The target was an acyl-CoA thioester hydrolase from Micrococcales.

Target sequence: MSGDSAFGYPVDVRFFEVDSLGVVFNMWYLGWCDEAMSAYLEHLGHGYRTLRESGYDAVLRRAELDWVDSLQAFESARVRVRVEHIGSTSFRLGYDIERTSPGERDGQSCAHVSITYVCVTVADRAKAPIPLGLRTALEQDRSGQGVDPAVPARPTCG

Starting nanobody, numbered sequentially along the chain: QVQLVESGGGVVQTGDSLMLSCTVSGHVSEDNIMGWFRQTPRKQREFVAAINSGINLMIYGNSVKGRFTVSRDNAKNMVYLRMNSLKPEDTAVYFCAVLFNPRLSVVIPENYDYWGQGTQVTVSS

Co-folded model of the target and the binder:
Amino acid sequence: MSGDSAFGYPVDVRFFEVDSLGVVFNMWYLGWCDEAMSAYLEHLGHGYRTLRESGYDAVLRRAELDWVDSLQAFESARVRVRVEHIGSTSFRLGYDIERTSPGERDGQSCAHVSITYVCVTVADRAKAPIPLGLRTALEQDRSGQGVDPAVPARPTCG
Amino acid sequence: QVQLVESGGGVVQTGDSLMLSCTVSGHVSEDNIMGWFRQTPRKQREFVAAINSGINLMIYGNSVKGRFTVSRDNAKNMVYLRMNSLKPEDTAVYFCAVLFNPRLSVVIPENYDYWGQGTQVTVSS
């Protein structure tokens, strides 16, 4: 039985990943989430290559980034991956980016990124149900990490 | 050559919702980042939200996450900020801005190229 902590993917902030003020470009967070997602699916036994060979792809439909603090050049971080929601043709992963660099701010949360993916066929890019193997793996991992009470219904006004 | 005009501000009560609009004129593509900032007297501008609708990415400041939603209608050249569950500390002048350089951080006001004049939001207790 696997442990109760979310899958973690380490990253090191490179010089070219920061702006002129030494702060990470916002799109680099998405790049790290993409790397973490690829490694996460492989960890589940349903890697991206396997998915595409079976005729399917998972494409980013929507991303929301909740900014908390800045990462600096040459700092280290870890991207924790959690399953937030599993729909019929889509699933949402949460990415907690936390600093792992030595110092006073070690362990500090830097950002939370929530990404909704839609499963599509490779041939014609039509929406498709989440392949059963992947769905089962996501469901099992979500069960092992507990229910995330902070996963809201889609925001509504009013 | 780019003009931004905010509207929709006003006086509301704690717990209310309000939607701000930003009319964009000039050459701004869907891949350019549109941001919302707010400012109270005696304080620096605070990042509120940003959107890159070309890649469907929305970014929120910590103080507004879960309460505010940014969106963009590229056909109408409009950017919106829907503010729910308003608190007195949300009282500020709200500014719309555009950032052309995608390699710059969206949370840094000095990175933005053009700014609107602002619209006042006041939340009464």
């Amino acid at each position: 039985m696997s442990g109760d902590s979310a899958f973690g993917y380490p990253v090191d902030v490179r010089f070219f990943e920061v702006d002129s003020l030494g702060v990470v470009f916002n799109m680099w967070y998405l790049g790290w989430c993409d790397e973490a997602m690829s490694a996460y699916l492989e960890h589940l036994g349903h890697g991206y290559r396997t998915l595409r060979e079976s005729g399917y792809d998972a494409v980013l439909r929507r991303a929301e980034l909740d900014w908390v603090d800045s990462l600096q050049a040459f700092e280290s971080a870890r991207v924790r991956v959690r399953v937030e929601h599993i729909g019929s043709t889509s699933f949402r992963l949460g990415y907690d980016i936390e600093r792992t660099s030595p110092g006073e701010r070690d362990g500090q949360s830097c950002a939370h990124v929530s990404i909704t993916y839609v499963c599509v066929t490779v041939a014609d890019r039509a929406k498709a149900p989440i392949p059963l193997g992947l769905r089962t793996a996501l469901e099992q991992d979500r069960s092992g990490q507990g229910v995330d009470p902070a996963v809201p219904a889609r925001p509504t006004c009013g | 050559q780019v003009q931004l005009v905010e509207s929709g501000g006003g006086v509301v009560q704690t717990g209310d919702s309000l939607m701000l609009s930003c009319t964009v004129s000039g050459h701004v593509s869907e891949d350019n980042i549109m941001g919302w900032f707010r400012q109270t007297p005696r304080k620096q501008r605070e990042f509120v939200a940003a959107i890159n609708s070309g890649i469907n990415l929305m970014i929120y400041g910590n103080s507004v996450k879960g309460r505010f939603t940014v969106s963009r209608d590229n056909a109408k050249n409009m950017v919106y900020l829907r503010m729910n569950s308003l608190k007195p500390e949300d009282t500020a002048v709200y500014f719309c801005a555009v950032l052309f350089n995608p390699r710059l951080s969206v949370v840094i006001p000095e990175n933005y190229d053009y700014w609107g004049q602002g619209t006042q939001v006041t939340v009464s207790s």

Every structure below, and every gain, loss or lack of change, was computed rather than measured.

## Mutant 1: positions 57 and 107

With p.Leu57Ile in the binder's CDR2 and p.Val107Ser in its CDR3, the modelled interface deteriorated sharply. Leu57 had rested against target Leu30 and Ala63, and Val107 against target Trp67. The mutant could not be placed reliably on the target. Both swaps altered hydrophobic contacts, so the pair alone did not show which was responsible.

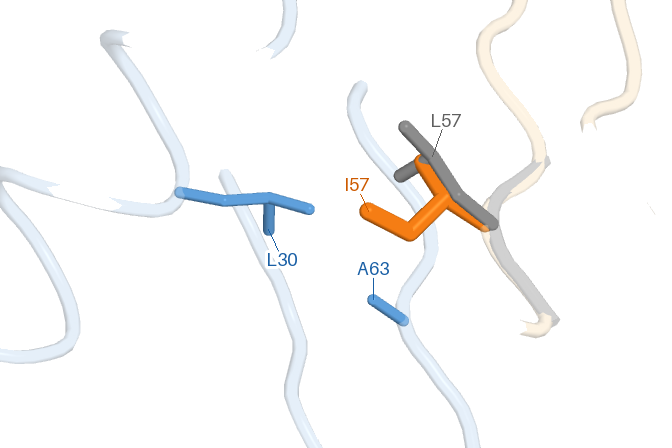
The p.Leu57Ile swap overlaid on the earlier design's pose, with the old side chain in gray, the new one in orange, and target Leu30 and Ala63 in blue. Only one of the repeated predictions is pictured each time, with dashes for its possible hydrogen bonds; the text counts only contacts that most of the models share.

## Mutant 2: position 57

The swap p.Leu57Met left the modelled interface essentially unchanged. Methionine kept the contacts with target Leu30 and Ala63 and reached Leu65, while binder Arg103 gained a hydrogen bond to the backbone of target Phe16. A flexible hydrophobic chain seemed acceptable here, but the starting design remained the current lead.

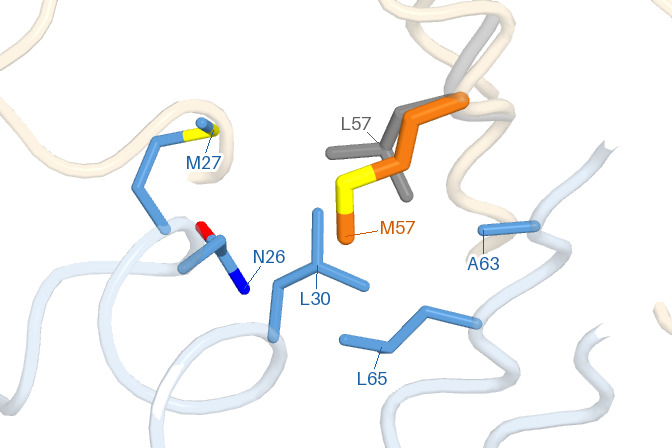
The p.Leu57Met swap among target Asn26, Met27, Leu30, Ala63 and Leu65.

## Mutant 3: position 105

After p.Ser105Arg in CDR3, the modelled interface deteriorated severely. Serine had only grazed target Asp19, Val23, Val24 and Asn26, and the mutant had no dependable pose. A long, charged side chain may have been hard to accommodate against this partly hydrophobic loop, even with an aspartate nearby.

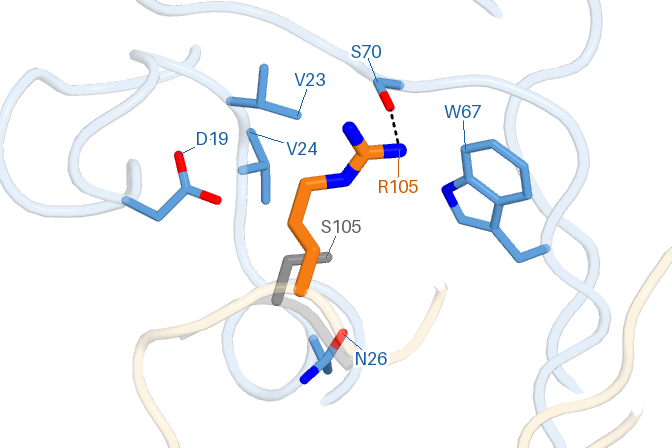
The p.Ser105Arg swap with target Asp19, Val23, Val24, Asn26, Trp67 and Ser70.

## Mutant 4: position 104

The CDR3 swap p.Leu104Thr made no appreciable difference to the modelled interface and was not kept. Leucine had brushed target Ser20 and Phe25, and threonine was similarly peripheral beside Asp19 and Phe25. The backbone of binder Val106 gained a hydrogen bond to target Asn26, without a net benefit.

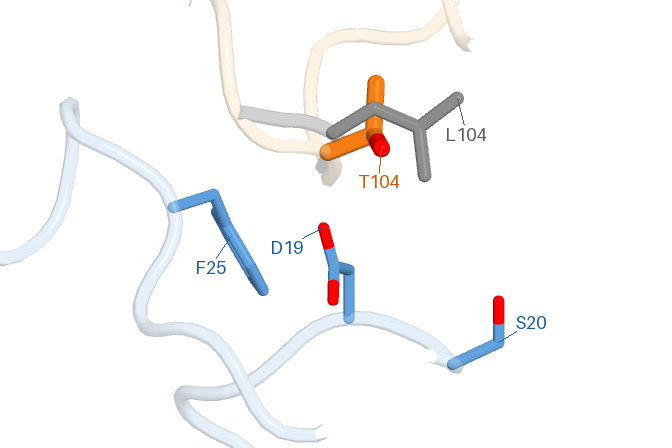
The p.Leu104Thr swap near target Asp19, Ser20 and Phe25.

## Mutant 5: positions 58 and 105

When p.Met58Tyr in CDR2 accompanied p.Ser105Arg, the modelled interface deteriorated. Met58 had lain along a target strand, contacting Arg62 and Glu64 and pairing its backbone with Ala63 and Leu65. No trustworthy pose showed what replaced these contacts. Arginine had already been harmful alone, so the loss could not be pinned on the tyrosine.

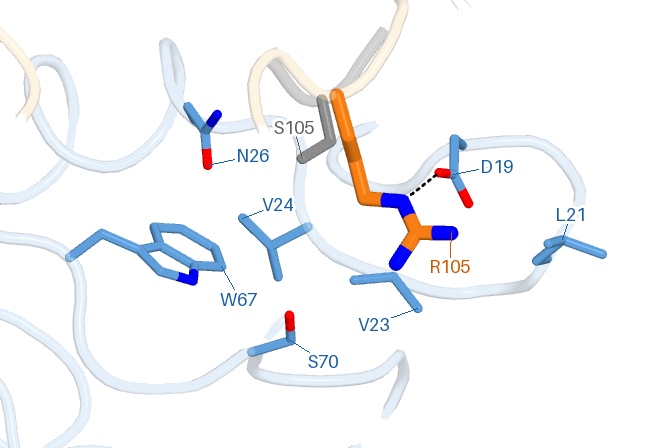
The p.Ser105Arg swap with target Asp19, Leu21, Val23, Asn26 and Trp67.

## Mutant 6: position 57

On its own, p.Leu57Ile made the modelled interface deteriorate sharply. Leucine's fit against target Leu30 and Ala63 gave way to an uncertain placement, so this swap was sufficient for a loss like that of the first mutant. The two residues are isomers, which pointed to shape: isoleucine branches next to the backbone and may have fitted poorly between the target's helix and strand.

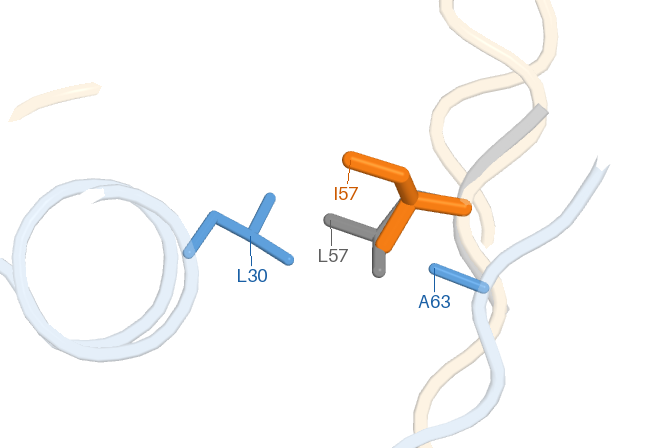
The p.Leu57Ile swap beside target Leu30 and Ala63.

## Mutant 7: position 59

The modelled interface deteriorated greatly with p.Ile59Arg in CDR2. Isoleucine had sat against target Asn26 and Leu65, whereas the arginine mutant found no reliable position. Burying a charge in place of a compact hydrophobic group was a plausible cause.

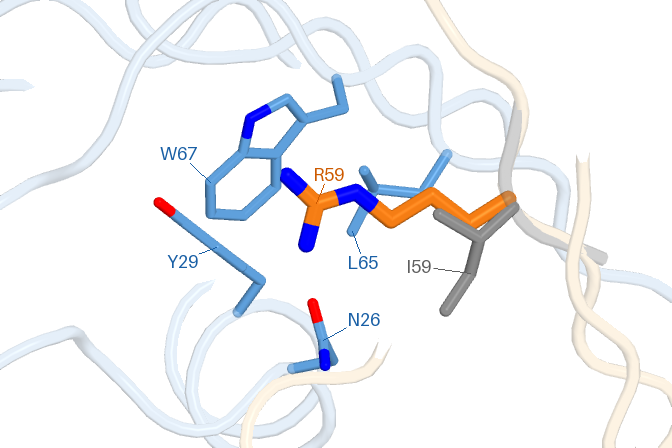
The p.Ile59Arg swap overlaid on the earlier pose, with target Asn26, Tyr29, Leu65 and Trp67.

## Mutant 8: positions 103 and 104

Together, p.Arg103Leu and p.Leu104Gly in CDR3 left the modelled interface about level, and neither was retained. Leu103 lay against target Phe25 as arginine had, suggesting that this contact needed only a hydrocarbon surface. Gly104 stayed at the fringe of target Phe25 and Asn26, and the leucine side chain it replaced appeared dispensable.

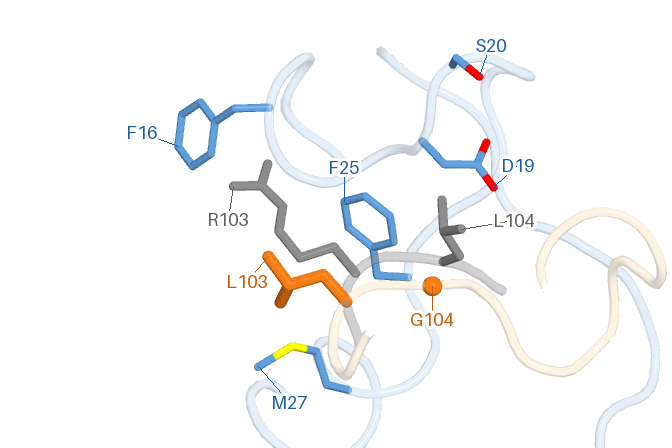
The p.Arg103Leu and p.Leu104Gly swaps with target Phe16, Asp19, Ser20, Phe25 and Met27.

## Mutant 9: positions 57 and 105

Combining p.Leu57Ile with p.Ser105Tyr caused the modelled interface to deteriorate severely. Leu57 had met target Leu30 and Ala63, and Ser105 had skimmed the target loop around Val23, but the new contacts could not be established. Because the isoleucine was damaging by itself, this mutant said little about tyrosine.

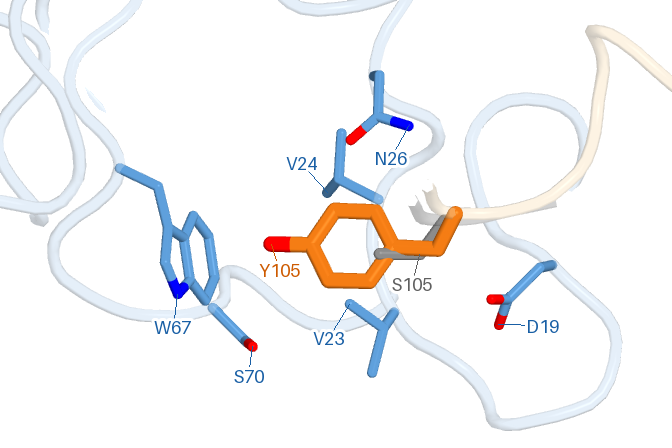
The p.Ser105Tyr swap with target Asp19, Val23, Val24, Asn26, Trp67 and Ser70.

## Mutant 10: position 57

With p.Leu57Phe, the modelled interface improved. The ring preserved the contacts with target Leu30 and Ala63 and added Met27 and Leu65, while binder Asn111 gained a hydrogen bond to target Asp19. A broad aromatic side chain probably filled the hydrophobic patch between helix and strand more fully than leucine or methionine. This mutant became the current lead.

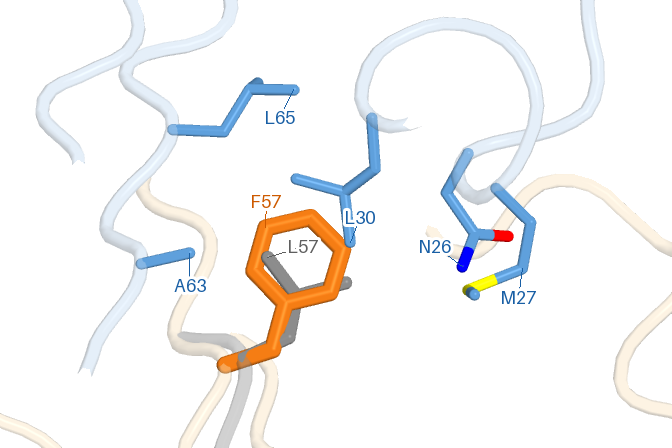
The p.Leu57Phe swap among target Asn26, Met27, Leu30, Ala63 and Leu65.

## Mutant 11: positions 103 and 105

Adding p.Arg103Gln and p.Ser105Tyr to the current lead made the modelled interface deteriorate. Glutamine kept little of arginine's contact with target Phe25. Tyrosine reached target Val23, Asn26 and Trp67, but binder Val107 lost its contact with that tryptophan and binder Asn111 its hydrogen bond to target Asp19. These losses may have outweighed the new packing, though neither swap was isolated.

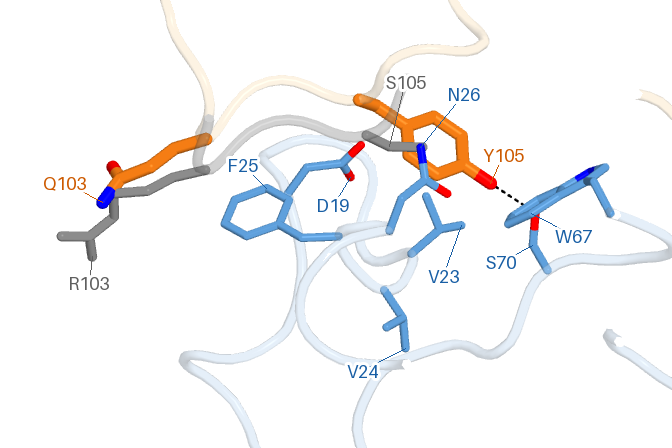
The p.Arg103Gln and p.Ser105Tyr swaps with target Asp19, Val23, Phe25, Asn26 and Trp67.

## Mutant 12: position 104

The modelled interface held steady after p.Leu104His, and the current lead stood. Leucine had made only glancing contact with target Asp19, Phe25 and Asn26, and histidine did likewise with Asp19, Ser20 and Phe25. As with threonine and glycine, side-chain identity seemed to matter little here.

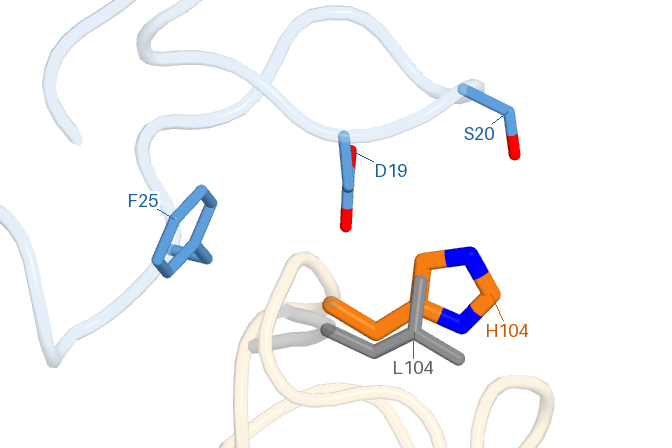
The p.Leu104His swap near target Asp19, Ser20 and Phe25.

## Mutant 13: position 33

The CDR1 swap p.Ile33Phe improved the modelled interface. Isoleucine had scarcely reached target Asn26, whereas phenylalanine settled against it, and the backbone of binder Leu104 gained a hydrogen bond to the same asparagine. The larger ring may have closed a gap and helped seat that residue against CDR3. Phe33 joined Phe57 in the current lead.

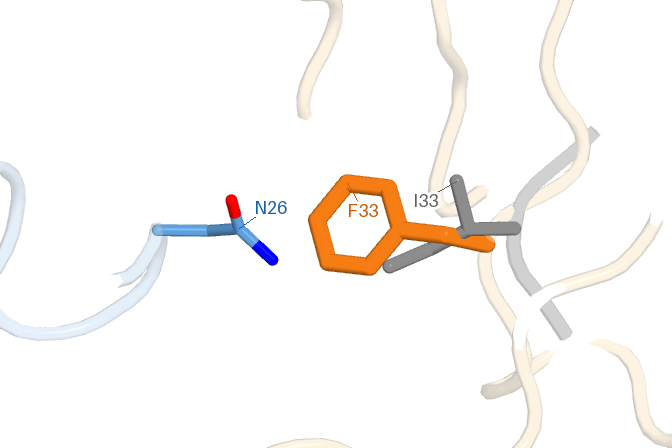
The p.Ile33Phe swap beside target Asn26.

## Mutant 14: position 106

With p.Val106Ile in CDR3, the modelled interface deteriorated sharply. Valine had both touched target Asn26 and formed a backbone hydrogen bond to it; isoleucine kept only the packing. New contacts from binder Phe33 to target Met27 and binder Asn62 to target Val68 did not compensate. The extra carbon may have nudged a closely fitted loop out of hydrogen-bonding position.

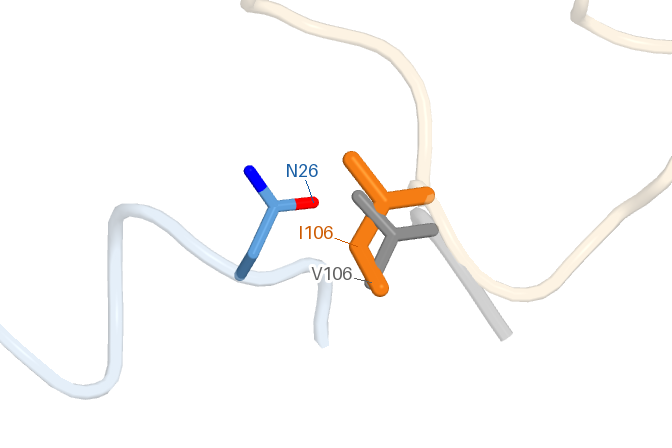
The p.Val106Ile swap beside target Asn26.

## Mutant 15: position 57

The modelled interface deteriorated following p.Phe57Met. Phenylalanine had spanned target Asn26, Met27, Leu30, Ala63 and Leu65, of which methionine retained only Leu30 and Ala63. Binder Asn62 gained contact with target Val68, apparently too little to offset this. The result agreed with methionine's earlier tie with leucine.

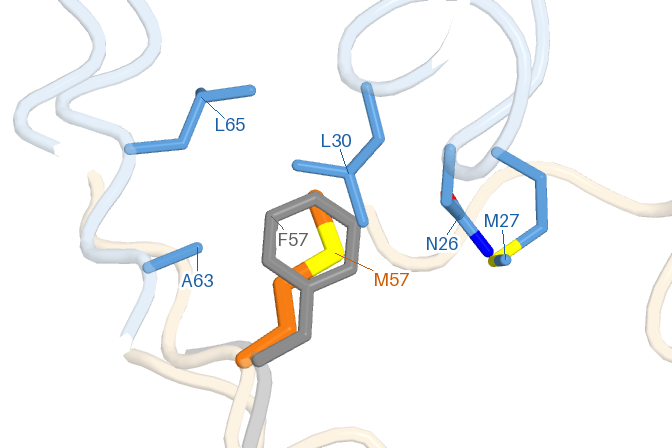
The p.Phe57Met swap among target Asn26, Met27, Leu30, Ala63 and Leu65.

## Mutant 16: positions 33 and 105

The reversion p.Phe33Ile came with p.Ser105Asn, and the modelled interface deteriorated greatly. Asn105 replaced serine's light contacts with a hydrogen bond to the backbone of target Val24. However, target Asn26 lost its packing against binder residues 33 and 57 and its hydrogen bond with binder Leu104. Losing Phe33 probably contributed, but the asparagine swap's share remained unknown.

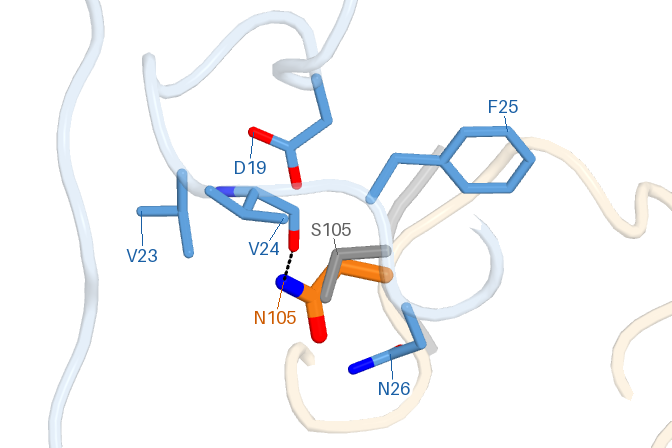
The p.Ser105Asn swap with target Asp19, Val23, Val24, Phe25 and Asn26.

## Mutant 17: positions 105 and 108

When p.Ser105Phe and p.Ile108Phe entered CDR3 together, the modelled interface improved. Where serine had made only faint contact, Phe105 nestled against target Val23, Phe25, Asn26, Tyr29 and Trp67, and its backbone hydrogen-bonded to Asp19. Phe108 kept isoleucine's contact with target Leu21 and added Val23.

Target Asn26 gained a hydrogen bond from the backbone of binder Pro102 but lost packing against binder Ile59 and Val106, and binder Asn62 reached target Val68. The rings likely covered more nonpolar surface, although neither could be credited separately. Both were carried into the current lead.

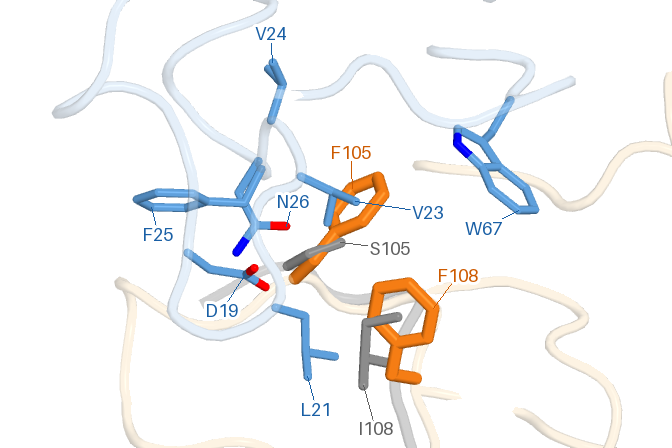
The p.Ser105Phe and p.Ile108Phe swaps with target Asp19, Leu21, Val23, Phe25, Asn26 and Trp67.

## Mutant 18: position 57

After p.Phe57Glu, the modelled interface deteriorated severely. The ring had covered target Asn26, Met27, Leu30, Ala63 and Leu65, and no credible pose emerged with glutamate. A carboxylate would presumably have shed water on this mostly hydrophobic patch without finding a compensating charge.

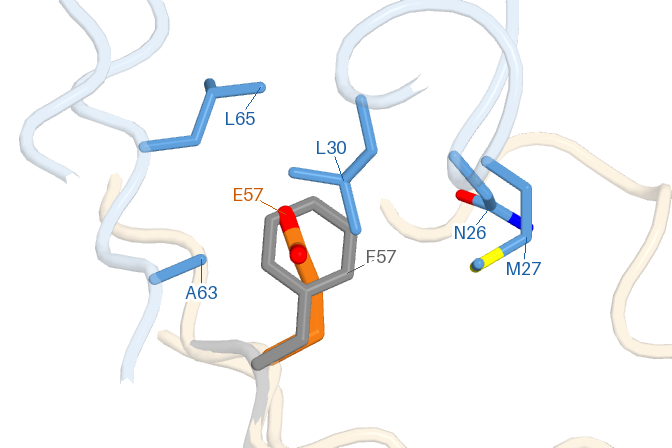
The p.Phe57Glu swap overlaid on the earlier pose, with target Asn26, Met27, Leu30, Ala63 and Leu65.

## The final design and what the predictions favored

The best design was mutant 17, carrying p.Ile33Phe, p.Leu57Phe, p.Ser105Phe and p.Ile108Phe. Its modelled interface improved greatly over the start and was predicted with confidence.

Final sequence: QVQLVESGGGVVQTGDSLMLSCTVSGHVSEDNFMGWFRQTPRKQREFVAAINSGINFMIYGNSVKGRFTVSRDNAKNMVYLRMNSLKPEDTAVYFCAVLFNPRLFVVFPENYDYWGQGTQVTVSS

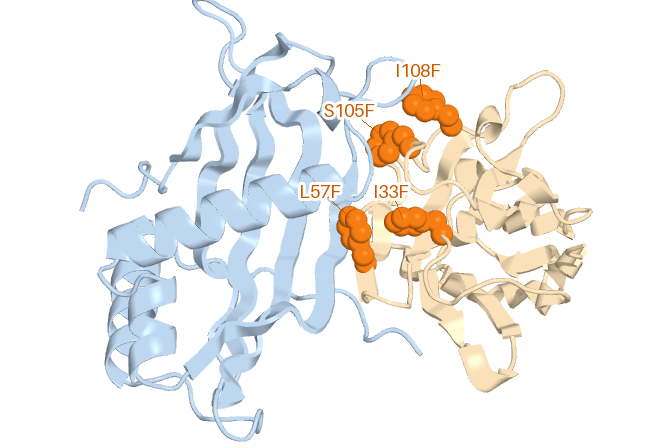
The whole final complex, with the target in pale blue, the binder in pale orange and side chains that differ from the start as orange spheres.

The predictions favored a binder that paired its backbone with the target strand, through binder Asn56, Met58, Tyr60 and Asn62 against target Ala63, Leu65 and Trp67. Beside this pairing, binder position 57 did best with phenylalanine bridging helix and strand. Leucine and methionine were adequate there, while isoleucine and glutamate were strongly disfavored. At binder position 59, hydrophobic isoleucine was much preferred to arginine.

The other anchor was the target loop around Asn26. Here the predictions favored binder Phe33 against that asparagine, CDR3 backbone hydrogen bonds to it, and binder Phe105 and Phe108, tested as a pair, on the neighbouring nonpolar surface. Binder position 104 tolerated varied side chains, and either arginine or leucine at 103 covered target Phe25. The swaps to avoid in CDR3 were arginine at 105 and even the small enlargement from valine to isoleucine at 106.